User: An arginine on a loop, beside a helical surface, stands out at this site on a cytochrome c domain-containing protein from Leptospiraceae. The binder is a nanobody, numbered sequentially rather than by an antibody scheme.

Target: MKYLLAMPFVLLLSCTSAQVKTKDDARAAEIWLAACSFCHGVDGKPPAEWADKGMRKFGTFGMKMGFFFGGDKMRAGIARTIAEGKGTEMRPFKGHLTDAEIAALVRHIESL

Starting nanobody: EVQLVESGGGLVQAGGSLRLSCVASGIDSGLDFVAWYRQPPGNERDWVATIWDGRTHYADSVKGRFTVSRDNAKNTLYLQMNSLEPEDTATYYCWDLDRNIWGQGTLVTVSS

The predicted pose of the binder on its target:
């Protein structure tokens, strides 16, 4: 009665969850609530006031396809919109949020 | 060094009012991008209100009952809370989003 333990594998414990939350990601979730959600909705689905003005939903199939095909170009476009604002209703965040915080908000939007 | 100190919490009966203060020290400019959060006992922090560039936004649960204001000459943010309900019981925090600094909180207890 002998056990052969030829299991050399330690790397299996290194399950890289795709969801390593950074400080910037935790902070982006708080910024989302305090600075974004009153227009875009907590879940990326705008309240009726903003939806009636044509505000886009996040987390849609179209946006997921945009991230898949656009990759970093789409991410950069969203980051630029956050930094510079859009139209008269979305104020620029440049000077109020760092580039790292804006990048984390883009990741937050992508995760919706 | 910049610090935020909340005050004005206490015990109040349902239907009552309280005014919270958040005093900033060690800043060279006013409080321009600031939020109130609250943490109910045993729960996560929830967003309450934001003031940015003179514009105010409120969570639906407090809209019409709470008013945020500021006095930049005193580096002070206020939260006027009217028509208080037991569900408003929480530790209230101010957060300076530009500086990423939180206060230590002030406890509000609303009894029925």
């Amino acid at each position: 009665m002998k056990y052969l333990l030829a299991m050399p594998f330690v790397l299996l414990l290194s399950c890289t969850s795709a969801q390593v939350k950074t400080k910037d990601d935790a902070r982006a979730a708080e910024i989302w609530l305090a600075a974004c959600s009153f227009c875009h909705g907590v879940d990326g689905k705008p309240p009726a006031e903003w939806a009636d003005k044509g505000m886009r939903k996040f987390g849609t199939f179209g946006m997921k396809m945009g991230f898949f095909f656009g990759g970093d170009k789409m991410r950069a476009g969203i980051a630029r919109t956050i930094a510079e604002g859009k139209g008269t209703e979305m104020r620029p965040f440049k000077g109020h949020l760092t580039d790292a915080e804006i990048a984390a908000l883009v990741r937050h939007i992508e995760s919706l | 060094e910049v610090q935020l100190v909340e005050s004005g919490g206490g015990l109040v009966q349902a239907g009552g009012s309280l005014r919270l203060s958040c005093v900033a020290s060690g800043i060279d400019s006013g409080l321009d991008f600031v939020a109130w959060y609250r943490q109910p006992p045993g729960n996560e922090r929830d967003w309450v209100a934001t003031i940015w560039d003179g514009r105010t936004h409120y969570a639906d649960s407090v809209k019409g009952r709470f008013t945020v204001s500021r006095d930049n000459a005193k580096n002070t943010l206020y939260l006027q809370m009217n028509s208080l309900e037991p569900e408003d019981t929480a530790t209230y925090y101010c957060w300076d989003l530009d500086r990423n600094i939180w206060g230590q909180g002030t406890l509000v207890t609303v009894s029925s």

How do they meet?

Advisor: Every structure and outcome here is computed, with none measured by experiment. That arginine, target Arg91, lies against binder Trp52 and Arg55 in CDR2. The nanobody's framework covers the helix bearing Glu30, Ala34 and Phe38, while CDR3 reaches target Arg27 and His96. Each candidate is compared with its parent, the best design so far.

User: What happens with binder His57 to Phe and Asn100 to Asp?

Advisor: The candidate ranks far lower. His57 rests against target Phe38, and Asn100 hydrogen-bonds to target Arg27. Aspartate might seem a natural partner for arginine, but no reliable pose emerges, and either change could be responsible.

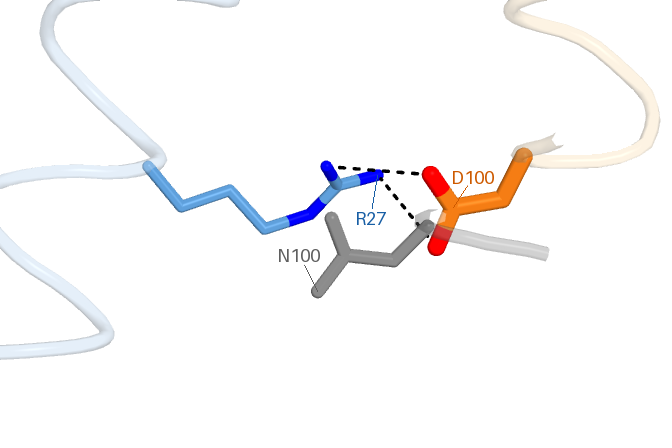
Asn100 to Asp near target Arg27, with the old side chain gray, the new one orange and target residues blue. Throughout, dashed lines are the polar contacts of just the one model drawn; the description keeps to bonds found in a majority of the models.

User: And binder Gly54 to Asp?

Advisor: It ranks higher and becomes the parent. The CDR2 glycine has no consistent contact, whereas aspartate grazes target Arg91. A negative charge near that arginine plausibly helps, even without close packing.

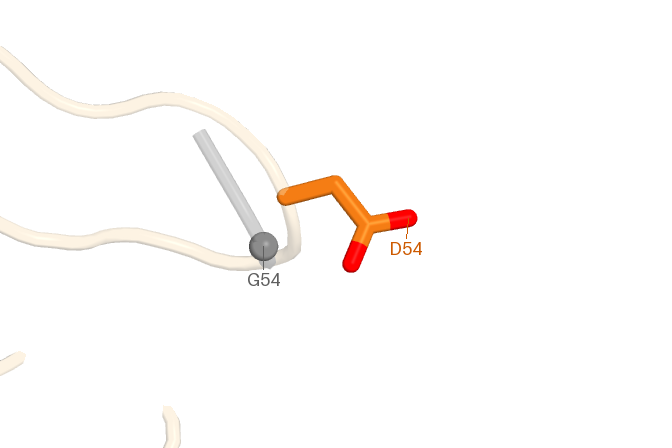
Gly54 to Asp, with no target residue near enough to be drawn.

User: How about binder Trp52 to Arg with His57 to Phe?

Advisor: That pair ranks much lower, with no dependable pose. Trp52 lies against target Arg91, Phe93 and His96. Arginine would replace that broad ring with a charge like Arg91's, though altering His57's contact with target Phe38 may also hurt.

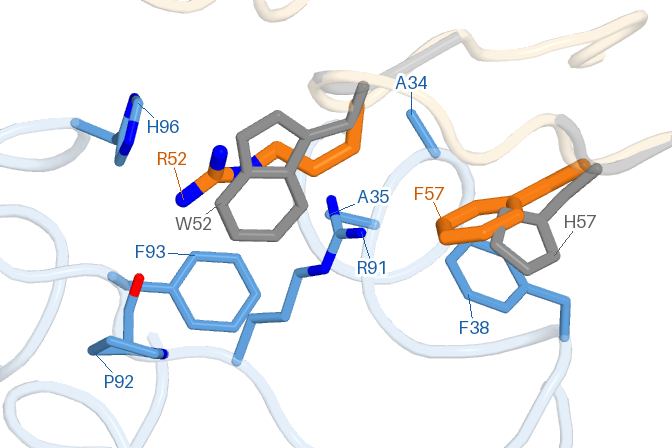
Trp52 to Arg and His57 to Phe, overlaid on the parent's pose near target Phe38, Arg91, Phe93 and His96.

User: What do binder Leu97 to Ile and Asp98 to Ser do?

Advisor: Together they rank higher, and both carry forward. Ser98 retains the hydrogen bond to target His96 and adds packing against it. Ile97 brushes target Ile31, Ala34, His96 and Leu97, while binder positions 97 and 100 lose their hydrogen bonds to target Arg27. A closer fit around His96 may compensate, but neither change can be credited alone.

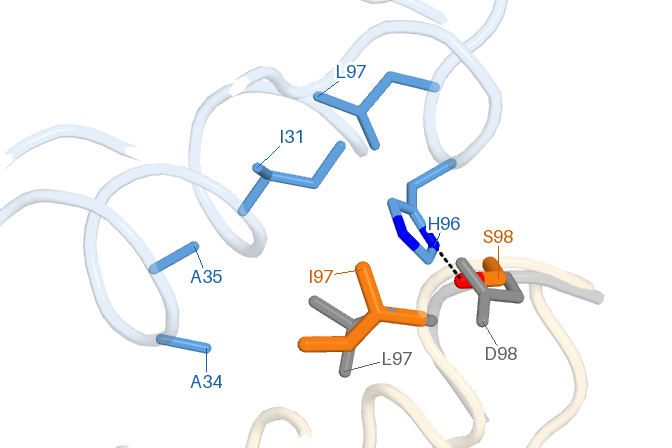
Leu97 to Ile and Asp98 to Ser near target Ile31, Ala34, His96 and Leu97.

User: What about binder Ile97 to Arg?

Advisor: This ranks far below the parent, and its placement is uncertain. Isoleucine lightly touches a mostly nonpolar patch near target Arg27, probably a poor home for a long, positive side chain.

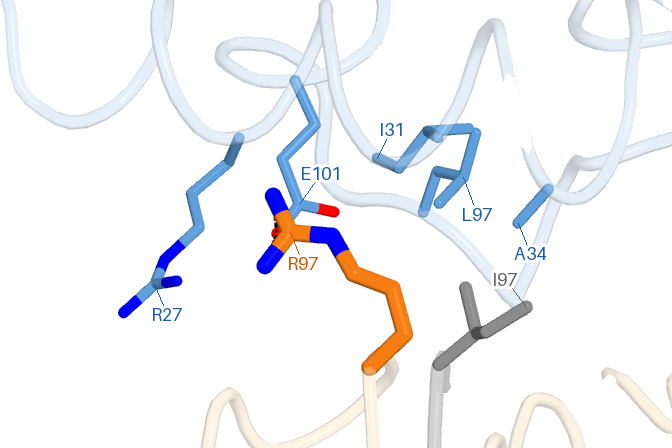
Ile97 to Arg near target Arg27, Ile31, Ala34 and Leu97.

User: Suppose binder Asp32 goes to Asn and Trp95 to Ser?

Advisor: The candidate ranks higher and takes over as parent. Position 32, in CDR1, has no stable contact either way. Ser95 gives up tryptophan's packing against target Glu30 and Ile31, yet binder Ile97 and Asn100 now hydrogen-bond to target Arg27. Less bulk may let CDR3 settle, although the two changes are not separated.

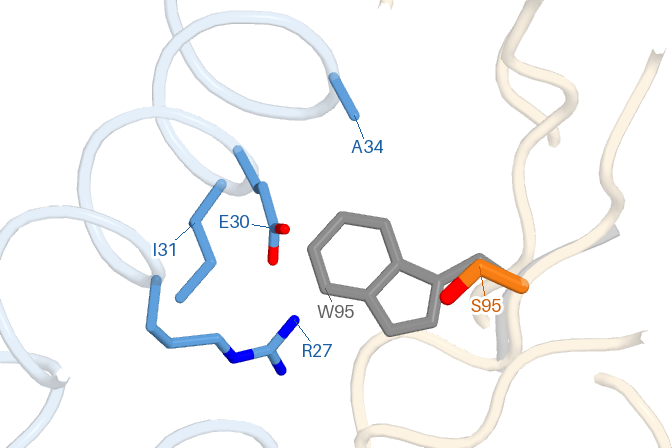
Trp95 to Ser near target Arg27, Glu30, Ile31 and Ala34.

User: How do binder Asp53 to Glu and Asn100 to Val fare?

Advisor: They rank much lower, without a trustworthy pose. Asp53 forms a salt bridge with target Arg91, which a longer acid might misalign. Valine's side chain cannot replace Asn100's hydrogen bond to target Arg27. Either could matter.

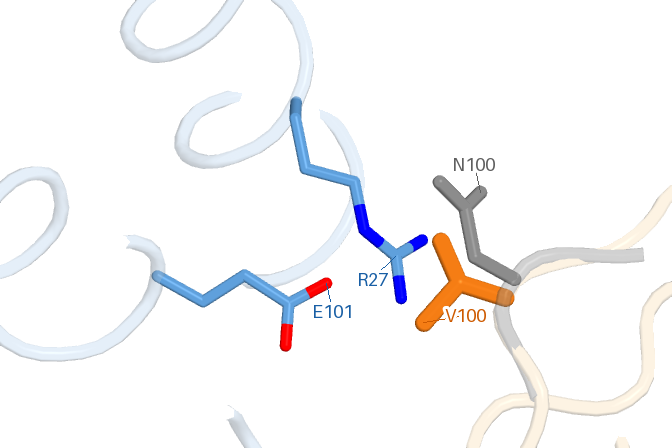
Asn100 to Val, overlaid on the parent's pose near target Arg27 and Glu101.

User: And binder Ile97 to Thr?

Advisor: It ranks far lower. The nanobody shifts, and residue 97 trades its backbone hydrogen bond to target Arg27 for glancing contact with Arg91 and His96. Binder Tyr37, Asp54 and Arg55 lose contacts with target Ala34, Arg91 and Thr88, respectively. Threonine is branched like isoleucine but smaller and polar, suggesting that nonpolar bulk here helps hold the pose.

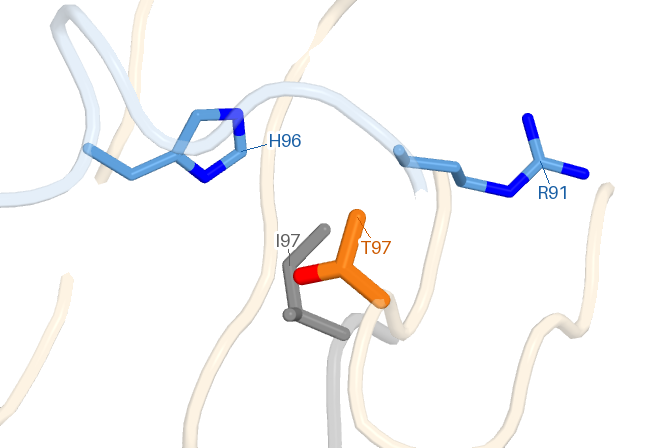
Ile97 to Thr near target Arg91 and His96, with the parent overlaid on the new pose.

User: What comes of binder Phe33 to Trp and Ala35 to Asp?

Advisor: The result ranks far lower, and no convincing pose forms. Phe33 nestles against target Ala35, Phe93 and His96, while binder Ala35 skims target Ala34. The larger ring might crowd the interface, or the aspartate might bury an unpaired charge.

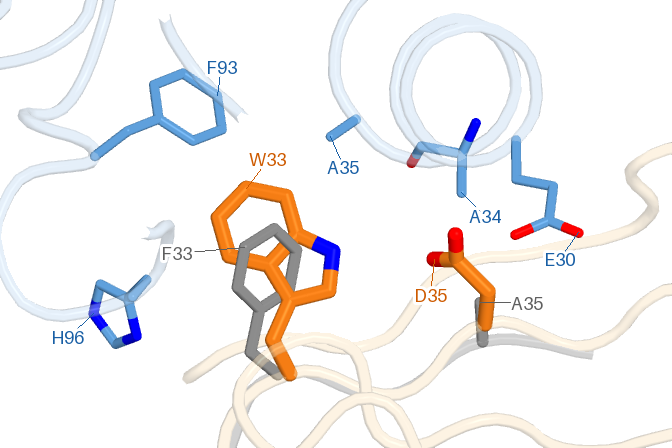
Phe33 to Trp and Ala35 to Asp, overlaid on the parent's pose near target Ala34, Ala35, Phe93 and His96.

User: What of binder Thr50 to Ile with His57 to Tyr?

Advisor: Those rank much lower, leaving the pose unresolved. Thr50 hydrogen-bonds to the backbone of target Ala34, and isoleucine has no hydroxyl to offer. Tyrosine also puts a larger ring beside target Phe38, so the cause is ambiguous.

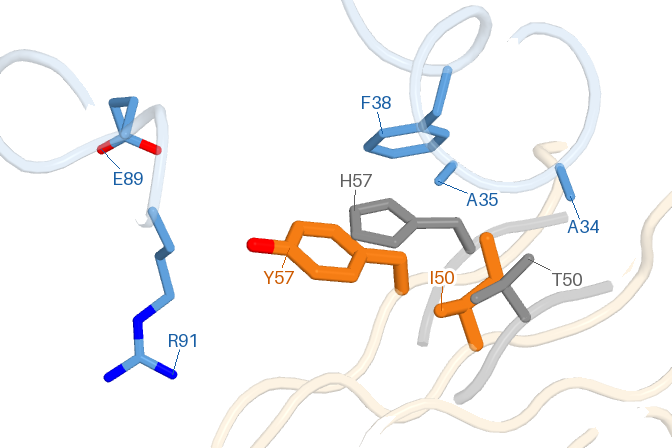
Thr50 to Ile and His57 to Tyr near target Ala34, Ala35 and Phe38.

User: And binder Thr50 to Met with Asn100 to Gln?

Advisor: This candidate ranks far lower, with no reliable placement. Methionine lacks the hydroxyl for target Ala34's backbone. Glutamine keeps asparagine's amide, but its extra length may suit target Arg27 less well.

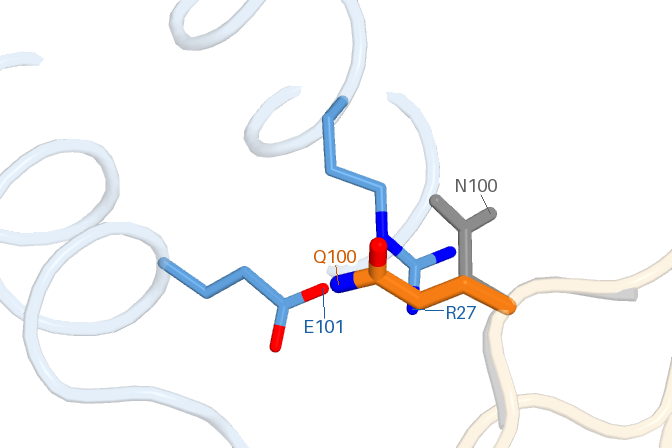
Asn100 to Gln, overlaid on the parent's pose near target Arg27 and Glu101.

User: How about binder Ile97 to Pro and Asn100 to Phe?

Advisor: The pair ranks far beneath the parent and yields no credible pose. Both original residues hydrogen-bond to target Arg27. Proline could distort the backbone that makes one bond, and phenylalanine lacks a polar side chain for the other.

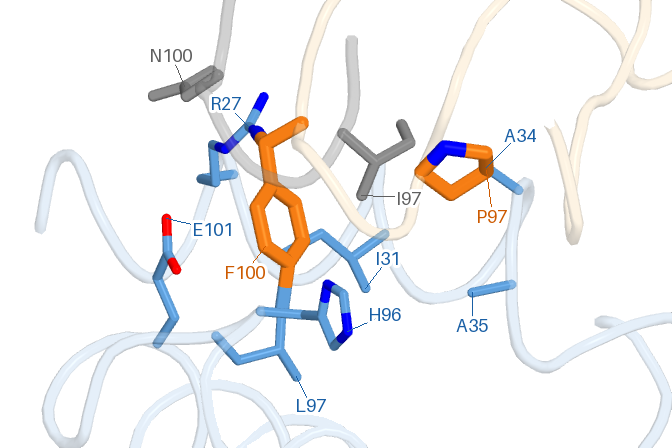
Ile97 to Pro and Asn100 to Phe near target Arg27, Ile31, His96 and Leu97.

User: What happens with binder Phe33 to Leu and Ile97 to Leu?

Advisor: They rank lower. Binder Leu97 keeps the backbone bond to target Arg27, but binder Leu33 retains only target His96, losing Ala35 and Phe93. Binder Asn32 gains contact with His96. Reduced packing at position 33 is a plausible cause, though not an isolated one.

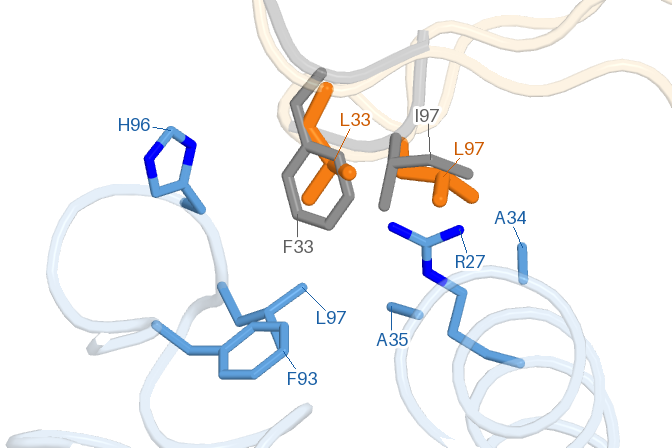
Phe33 to Leu and Ile97 to Leu near target Arg27, Ala35, Phe93 and His96.

User: And binder Phe33 to Ile alone?

Advisor: That ranks lower. Isoleucine reaches target Phe93 and His96 but misses target Ala35. Binder Trp52 also loses contact with target His96, and binder Asp54 loses its salt bridge to target Arg91. Phenylalanine's flat ring seems to fill this space and support neighbouring contacts better.

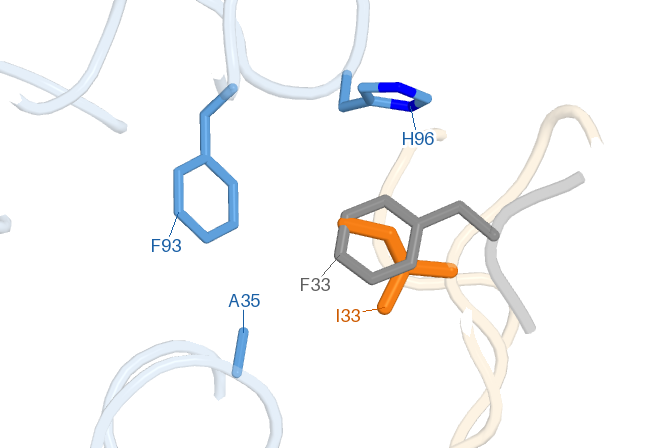
Phe33 to Ile near target Ala35, Phe93 and His96.

User: What do binder Arg55 to Leu and Ser98 to Phe give?

Advisor: A candidate that ranks much lower. Despite sharing target Arg91's charge, Arg55 packs against it and hydrogen-bonds to the backbones of target Thr88 and Glu89; leucine merely brushes Arg91. Phe98 exchanges the hydrogen bond to target His96 for packing against Phe93, His96 and Leu97, possibly displacing binder Phe33, which loses Phe93 and His96. At target Ala34, binder Ile97 gains contact and Tyr37 loses it. The new packing apparently cannot offset the losses.

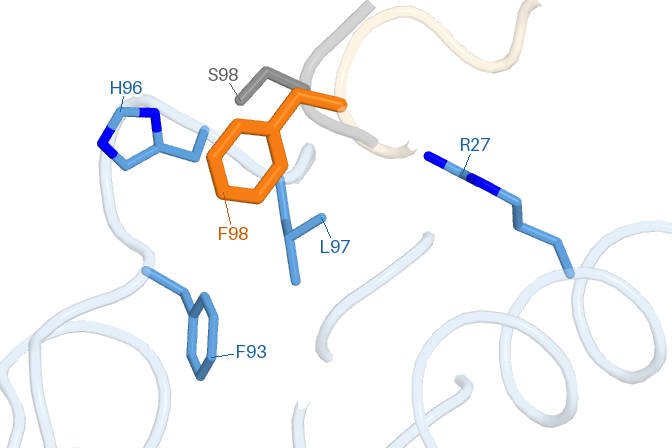
Ser98 to Phe near target Arg27, Phe93, His96 and Leu97.

User: And binder Thr50 to Ile with Asp54 to Asn?

Advisor: These rank far lower, with the pose in doubt. Isoleucine removes the hydroxyl that bonds to target Ala34, and asparagine removes the charge pairing with target Arg91. Their separate effects are unknown.

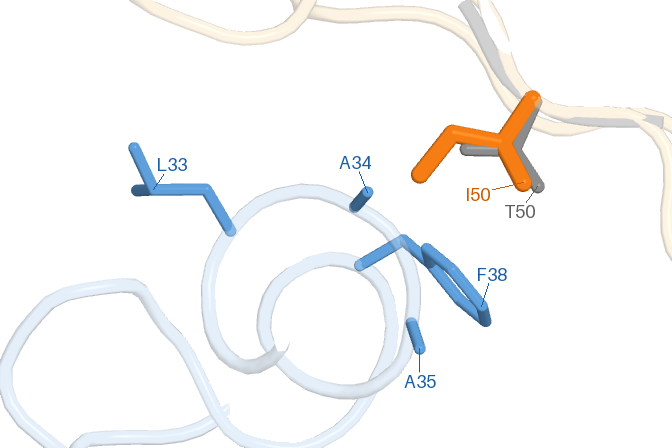
Thr50 to Ile, overlaid on the parent's pose near target Leu33, Ala34, Ala35 and Phe38.

User: Which design is best overall?

Advisor: The one carrying Asp32 to Asn, Gly54 to Asp, Trp95 to Ser, Leu97 to Ile and Asp98 to Ser. It ranks far higher than the start, with a confidently predicted interface.

Its sequence: EVQLVESGGGLVQAGGSLRLSCVASGIDSGLNFVAWYRQPPGNERDWVATIWDDRTHYADSVKGRFTVSRDNAKNTLYLQMNSLEPEDTATYYCSDISRNIWGQGTLVTVSS

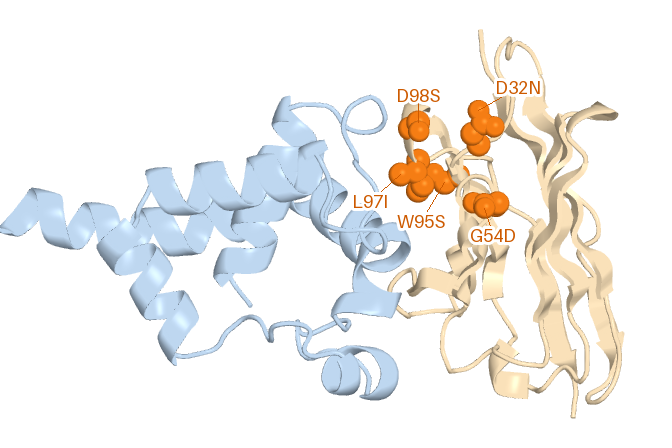
The whole final complex, with the target pale blue, the binder pale orange and side chains differing from the start as orange spheres.

User: What does this target want from a binder?

Advisor: The predictions favor acids at binder positions 53 and 54 around target Arg91, with Arg55 bonding to the nearby loop backbone. Aromatic Phe33 and Trp52 cover target Phe93 and His96, and small, polar Ser98 hydrogen-bonds to His96. Position 97 favors a nonpolar residue such as isoleucine, whose backbone joins Asn100 in holding target Arg27. Position 95 does not appear to need a large ring.

Along the target helix, binder Tyr37, Trp47 and Trp102 supply aromatic packing, and Arg45 pairs with target Glu30, though none of these is varied. Binder Thr50 offers a hydroxyl to target Ala34, and His57 meets target Phe38.

The clearest things to avoid in the binder are arginine or threonine at 97 and isoleucine at 33, each tested alone. Replacing Thr50, His57 or Asn100 also looks risky: every such candidate ranks far lower, although each carries a second change.